The binder covers a largely helical surface of UPF0254 protein MmarC5_0742 from Methanococcus maripaludis, where leucines lie among lysines and other polar side chains. All structures and binding effects described here are computed, and however plausible, none has been measured.

Target sequence: MISVATAECFTHGKIGIKIHKMACGYRELEKDPNYGIINGNVFVMASMFLPSKKGIESILNVKLPEPDYVFKYSKAYTQENDILVAKMVANALKNKLKCNIAISSTAGVGKGAVCILTDNNEYVFTSDVYGDLIKGENILKRQTNGLNKSFDTFVEILKKEYGLK

Starting minibinder, 78 residues: GKRRKRVDDLPNETFDEAARLLSEFGRRAGELAAIGSDAAERAIEELAASAVAEMRERFGLPDFTEYDLFDYADIVNN

Predicted starting complex, target first:
Amino acid sequence: MISVATAECFTHGKIGIKIHKMACGYRELEKDPNYGIINGNVFVMASMFLPSKKGIESILNVKLPEPDYVFKYSKAYTQENDILVAKMVANALKNKLKCNIAISSTAGVGKGAVCILTDNNEYVFTSDVYGDLIKGENILKRQTNGLNKSFDTFVEILKKEYGLK
Amino acid sequence: GKRRKRVDDLPNETFDEAARLLSEFGRRAGELAAIGSDAAERAIEELAASAVAEMRERFGLPDFTEYDLFDYADIVNN
């Protein structure tokens, strides 16, 4: 059984929650075409909403770069640093929990970044939606797209890397 | 597999309008759920059917379901 953990900022832990619901066989999800790929094959160890630099560093024992922006108690980064941070967080998460697949997400100013780290590969991508956490622009659309794109990408990785159908 | 058109595929202004509908559904459904009566449950069902129809017809999302409705209402409100 493939173990998964997530450390999410802008997607609020919802990537891991969606995977978990299918993995546990929630009945309202049985009609989803991806249900059979996930159910019985995947185990979610943890789904975490980690919106702060201090929280991420304390829980995952990692040192993140200084934020480019501050939004109240949360960190915010540029596109380049969101990519770097997503990779750092996914790597720290996988090392801490020894999961097969670690997923991280973060988004400040830009399209954000998601990293899916498996035992063999590192997949880094952005949402399709430019947003700005400081100005409050497109935050909800970016979150929604990021969640959907991350889940779609996770399923494609299961098919291609793990041979699931 | 053809990927279904989803709420986040809408243009920004249209997405914002859809998000307001989803948020209002979530608010009204939550108030009715707190009542907990059989009548409130039927009201939620009617409200959900109306919202799904509006998402399909007004926002052009023919594959939009009641599951999507509750899922996206949760996203936009939490």

In the binder's opening loop, R6 pairs with target D152, D8 hydrogen-bonds to target N145 and N148, and the L10 backbone bonds to target K141. In helix 1, N12 also bonds to K141, while F15 lies against target L140, K141 and T144. Helix 3 sets Y67 against target E28 and L29, Y72 against T144, I75 against L147 and V76 against L140. Binder D74 pairs with target K14, and binder N78 makes a backbone hydrogen bond with target H12. This design begins as the current lead, and all replacements are in the binder.

Mutant 1 combines N to Y at position 12, F to Y at 15 and V to I at 76. Predicted binding is far weaker, and no reliable complex emerges. The tyrosines may disturb the fit around target K141, which both original residues touch.

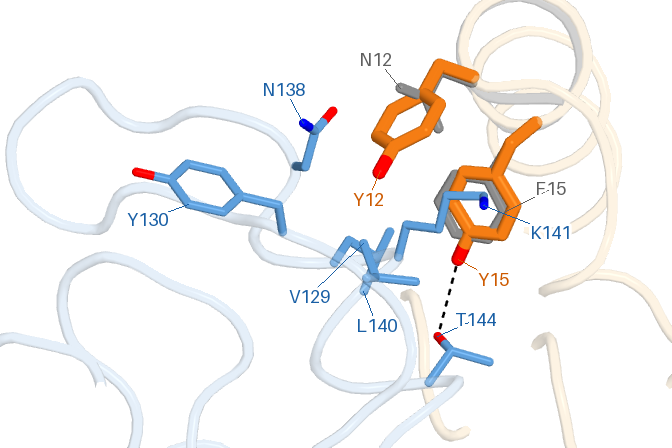
F to Y at 15 and N to Y at 12 near target L140 and K141, with old side chains gray, new ones orange and target residues blue. Dashes in these pictures mark polar contacts in a single prediction; the text counts only contacts that most of the models share.

Mutant 2 carries P to S at position 11, N to D at 12, P to D at 62 and V to F at 76, for a predicted loss. Binder D12 gains a salt bridge to target K141, and F76 stays on target L140. Binder D74 and N78 lose their bonds, which may outweigh the new charge pair.

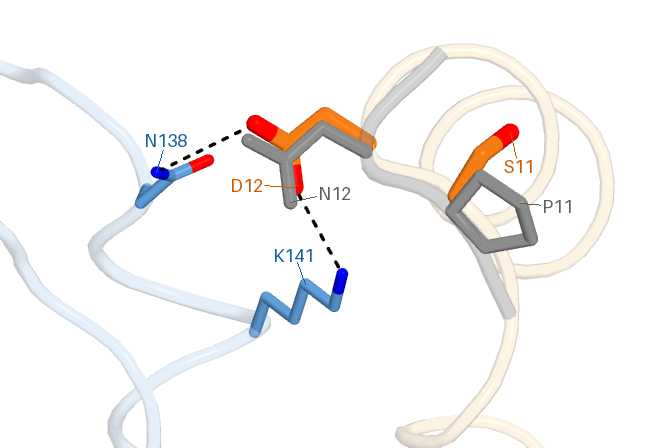
N to D at 12 and P to S at 11, with target N138 and K141.

In mutant 3, N to Q at position 12, A to K at 19 and Y to N at 72 are predicted to diminish binding greatly. The binder cannot be placed with confidence. Asparagine is probably too short to reproduce Y72's packing on target T144 and bond to N148, and the added lysine may suit target L140 poorly.

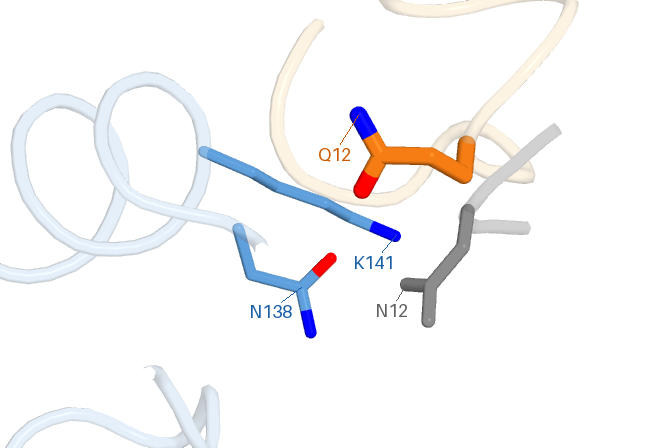
N to Q at 12, with target N138 and K141.

Mutant 4 has P to S at position 11, N to D at 12, T to D at 14 and I to L at 75. Predicted affinity is about unchanged. Binder D12 turns a hydrogen bond with target K141 into a salt bridge, and residue 75 trades target L147 for L140, one nonpolar partner for another.

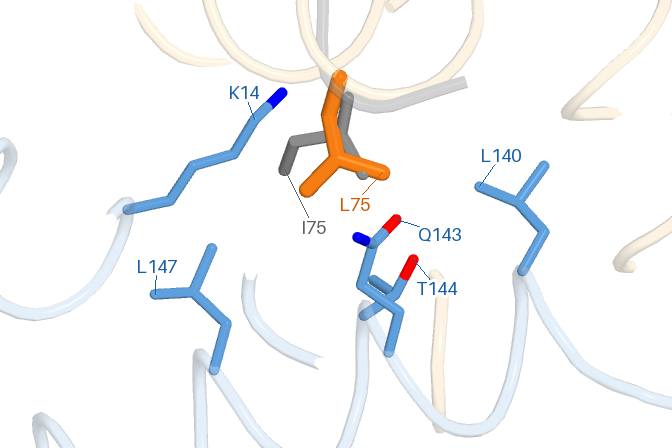
I to L at 75, with target K14, L140 and L147.

With D to E at position 8 and P to D at 62, mutant 5 has lower predicted affinity. The longer glutamate keeps the hydrogen bond to target N148 but not N145, and binder Y72 loses its own bond to N148. Position 62 has no lasting contact in either form.

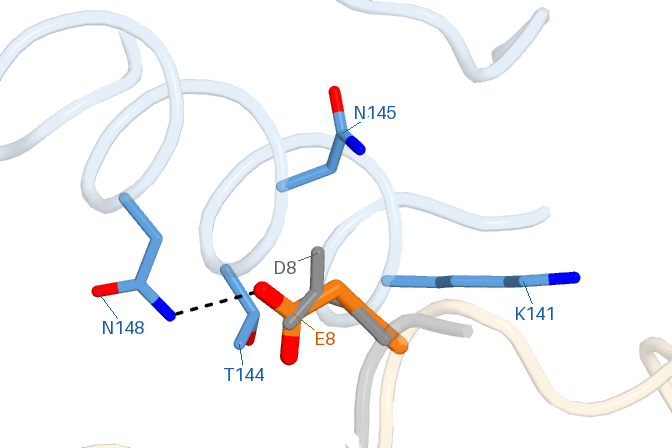
D to E at 8, with target T144, N145 and N148.

Mutant 6 introduces P to Q at position 11, N to Q at 12, I to N at 75 and V to M at 76, and predicted binding is weaker. Binder M76 still meets target L140, but residue 75 leaves target L147 for K14. Losing nonpolar cover on that leucine is a plausible cost.

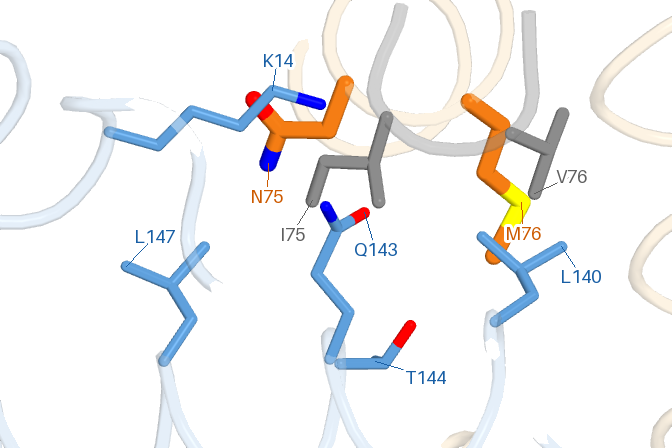
I to N at 75 and V to M at 76, with target K14, L140 and L147.

Mutant 7, V to I at position 76 with N to Y at 78, gives a predicted loss. Both positions keep their contacts, so the cause is unclear. Elsewhere, binder Y67 moves off target L29 and onto K31, and binder D74 loses its salt bridge.

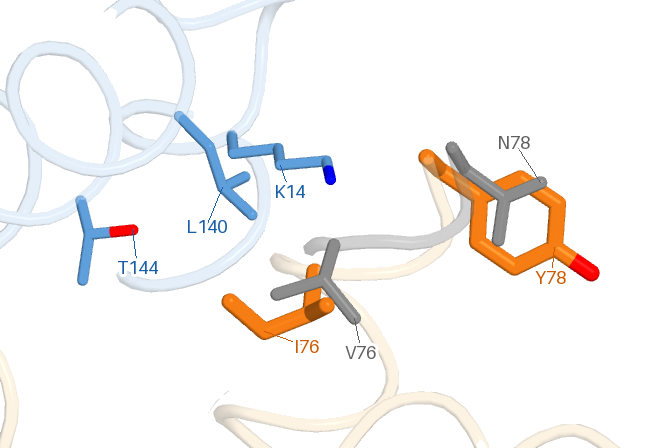
N to Y at 78 and V to I at 76, with target K14 and L140.

Mutant 8 joins R to Q at position 3, D to S at 8, F to S at 15 and I to T at 75. The predicted loss is large, with no dependable binding mode. Small polar residues replace the ring on target L140 and the isoleucine on target L147, probably stripping away much of the nonpolar contact.

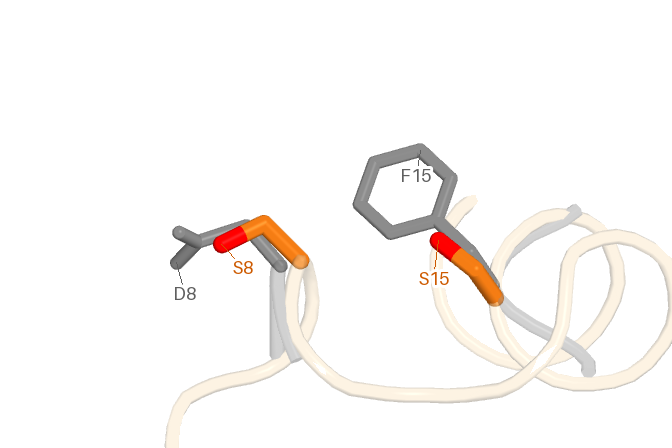
D to S at 8 and F to S at 15, with the old binder overlaid on the new pose.

In mutant 9, D to Y at position 71, I to L at 75 and V to L at 76 are predicted to boost binding. Where D71 has no steady partner, Y71 rests against target K18, and an aromatic ring suits a lysine's long carbon chain. Binder L75 touches both target K14 and L147, while L76 stays on target L140. The tyrosine is a likely contributor, though it is not tested alone. All three replacements pass into the current lead.

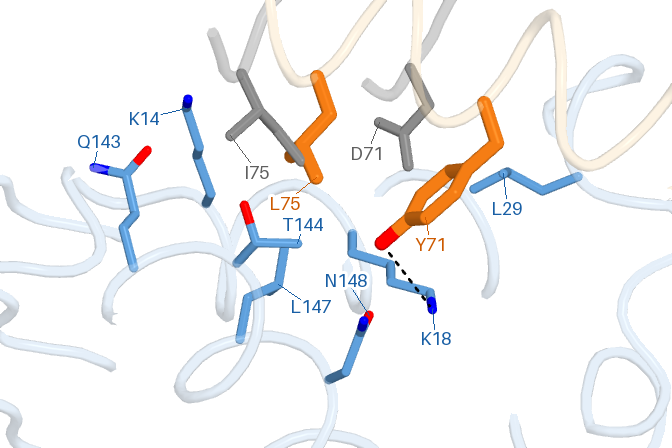
I to L at 75 and D to Y at 71, with target K14, K18 and L147.

Mutant 10 makes D to E at position 8, A to E at 19, A to S at 40 and Y to L at 67. Predicted binding is probably weaker. Residue 67 gives up target L29 and a hydrogen bond to D32 for contact with K31, and binder E19 brings a possibly unwelcome charge against target L140.

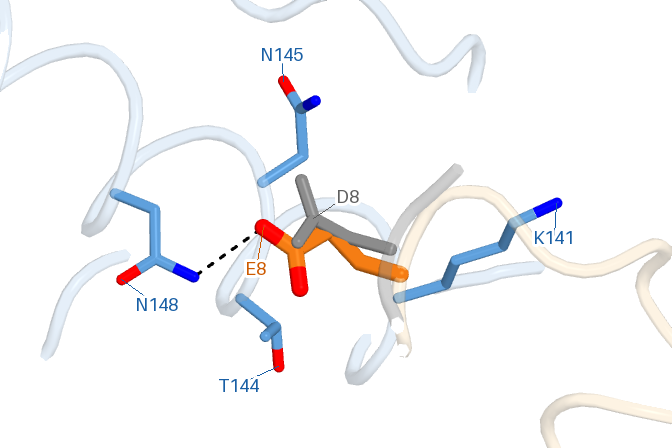
D to E at 8 beside target N145 and N148.

Mutant 11 combines D to E at position 8, P to S at 11 and L to V at 76, leaving predicted affinity much the same. Binder E8 again forgoes the bond to target N145, S11 only grazes target K141, and valine reaches target L140 as leucine does.

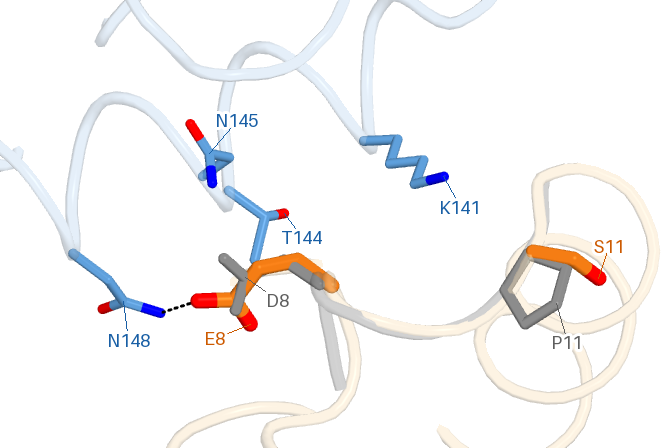
D to E at 8 and P to S at 11, with target K141, N145 and N148.

Mutant 12 carries D to E at position 8, N to D at 12, A to Q at 19 and E to K at 41. Predicted binding holds roughly level. Binder D12 exchanges hydrogen bonds to target N138 and K141 for a salt bridge with the lysine, and polar Q19 reaches target L140 without evident benefit.

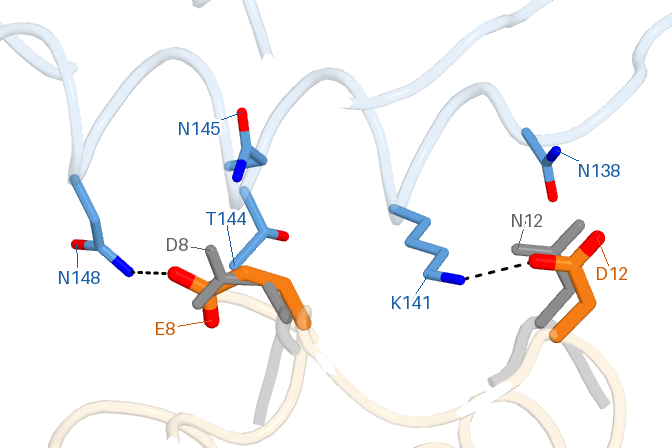
D to E at 8 and N to D at 12, with target N138, K141 and N148.

Mutant 13 has D to E at position 8, P to S at 11, A to V at 19 and L to V at 76. Predicted affinity is higher. Only position 19 separates it from mutant 11, so the difference traces to that valine. Alanine scarcely reaches target L140, whereas V19 sits against it, presumably extending the nonpolar cluster of binder F15 and V76. The current lead takes all four replacements.

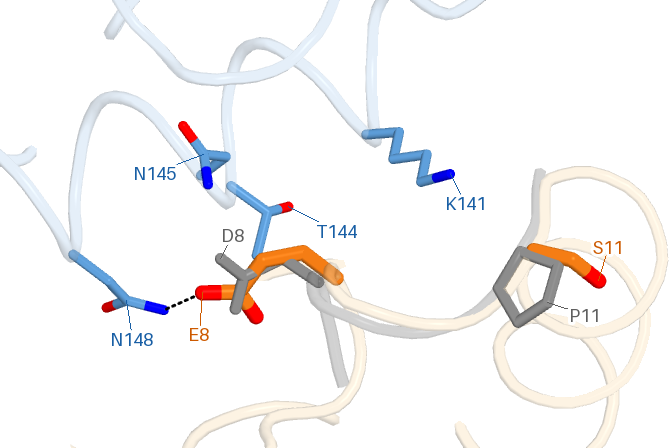
D to E at 8 and P to S at 11 near target K141, T144 and N148.

In mutant 14, S to E at position 11 and Y to T at 71 bring a large predicted loss, and the binder's placement becomes uncertain. In the current lead, Y71 lies along target K18 and hydrogen-bonds to both K18 and N148, a span threonine probably cannot cover. Binder S11 has little contact to lose.

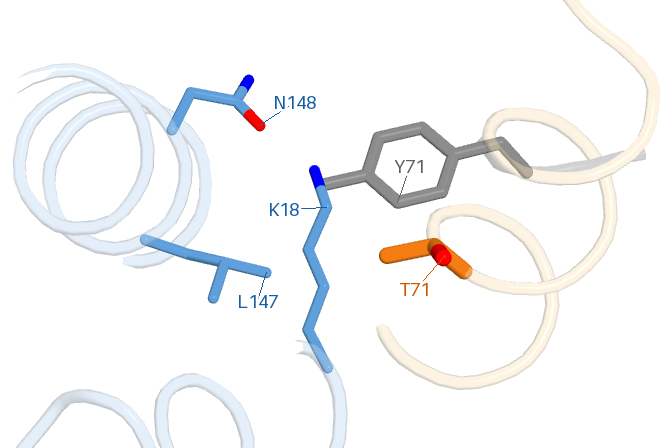
Y to T at 71, with target K18, L147 and N148.

Mutant 15 brings together F to R at position 15, Y to H at 67 and L to Y at 75. Predicted binding is much weaker, without a credible complex. Arginine would put positive charge beside target K141, histidine may miss target D32, and tyrosine may crowd target L147, but these effects cannot be separated.

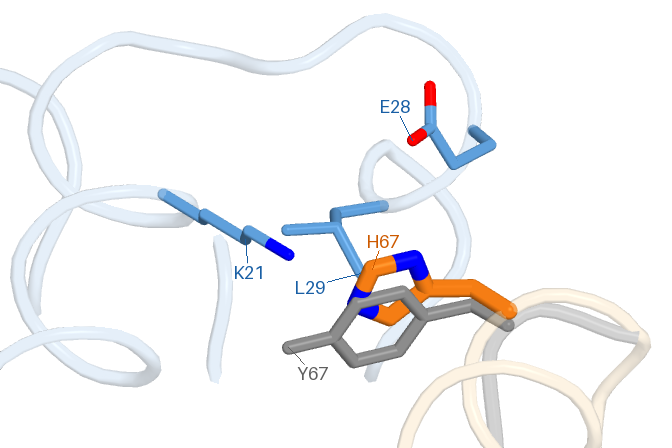
Y to H at 67 near target K21, E28 and L29, with the old binder overlaid on the new pose.

For mutant 16, V to F at position 19 and L to G at 75, predicted affinity is far lower. No trustworthy arrangement is found. Glycine removes the side chain covering target L147 and tends to loosen helices, while phenylalanine may be too bulky for valine's place on target L140.

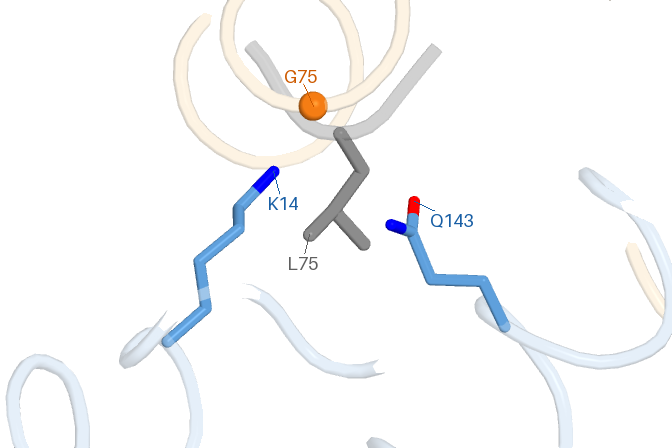
L to G at 75 near target K14 and Q143, with the old binder overlaid on the new pose.

Mutant 17 contains N to D at position 12, S to A at 50, E to R at 57 and V to F at 76, with little change in predicted binding. Binder D12 again pairs with target K141. F76 covers target L140 and T144, but binder Y72 leaves T144, perhaps an even trade. The helix 2 replacements make no lasting contact.

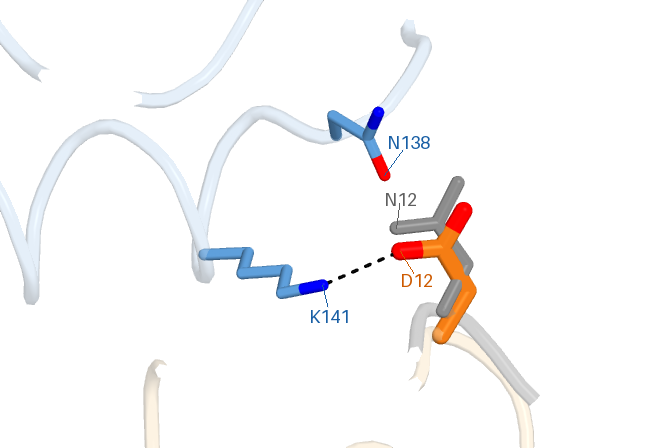
N to D at 12, with target N138 and K141.

In mutant 18, K to R at position 2, E to I at 24, I to A at 35 and Y to D at 71 are predicted to diminish binding sharply, leaving no well-defined complex. Of the original residues, only Y71 steadily touches the target, which again suggests that its hold on target K18 and N148 matters. The starting design docks with D71, however, so the sequence context or the other replacements probably contribute.

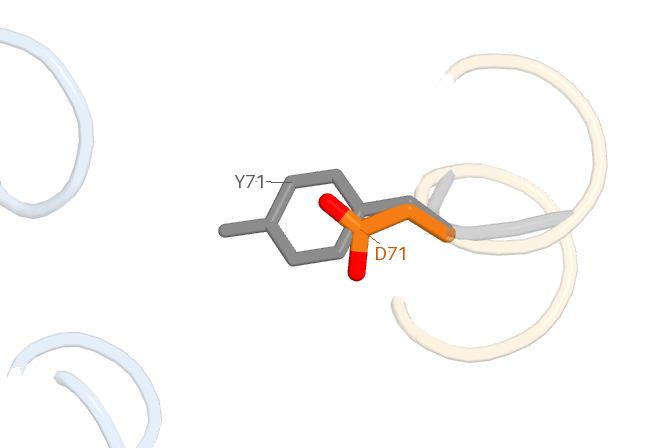
Y to D at 71, with the old binder overlaid on the new pose.

Mutant 19 pairs F to W at position 15 with I to L at 44, for a slight predicted gain. In the current lead, F15 touches target L140 and K141, and the broader tryptophan also reaches T144. That is the likelier explanation, since residue 44 has no steady contact, although an effect within the binder is possible. Both replacements are kept.

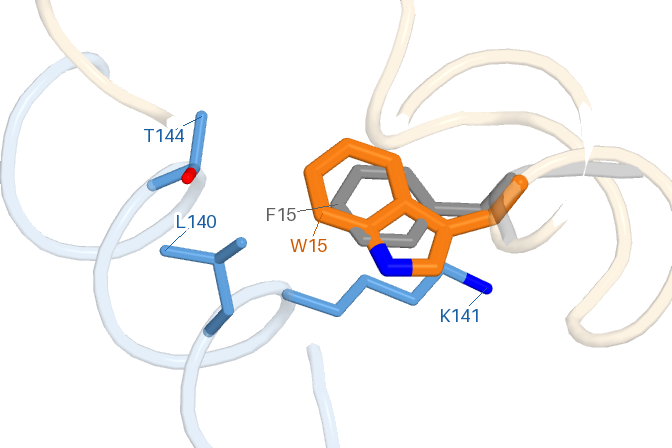
F to W at 15, with target L140, K141 and T144.

Mutant 19 is the best design overall, with a confidently modelled interface and far stronger predicted binding than the start. It differs from the start by E8, S11, W15, V19, L44, Y71 and L75.

Final sequence: GKRRKRVEDLSNETWDEAVRLLSEFGRRAGELAAIGSDAAERALEELAASAVAEMRERFGLPDFTEYDLFYYADLVNN

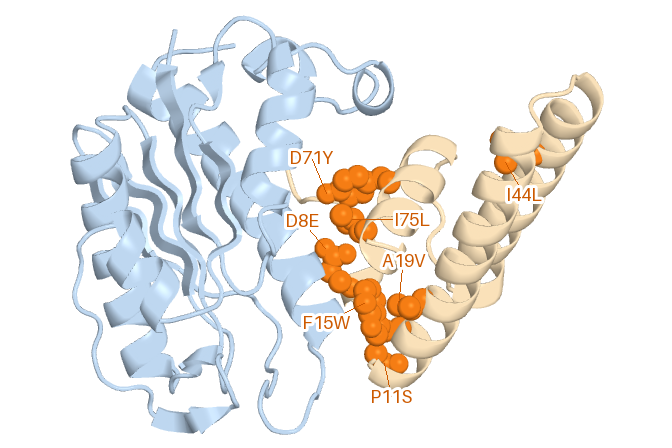
The final complex, with the target pale blue, the binder pale orange and side chains that differ from the start as orange spheres.

The predictions favor a binder that surrounds target L140 with nonpolar side chains: tryptophan or phenylalanine at position 15, valine at 19, and a hydrophobic residue at 76, where extra bulk brings no clear benefit. On helix 3 they favor leucine at 75 against target L147 and tyrosine at 71 between target K18 and N148, with the tyrosines at 67 and 72 retained for both packing and hydrogen bonds. The polar contacts are more permissive, accepting aspartate or glutamate at 8 toward target N148 and asparagine or aspartate at 12 toward target K141 in several combinations, though an added salt bridge yields no evident predicted gain. Judging from mutants with several replacements each, the choices to avoid are serine, arginine or tyrosine at 15, charged or aromatic residues at 19, anything other than leucine or isoleucine at 75, and smaller substitutes for the helix 3 tyrosines.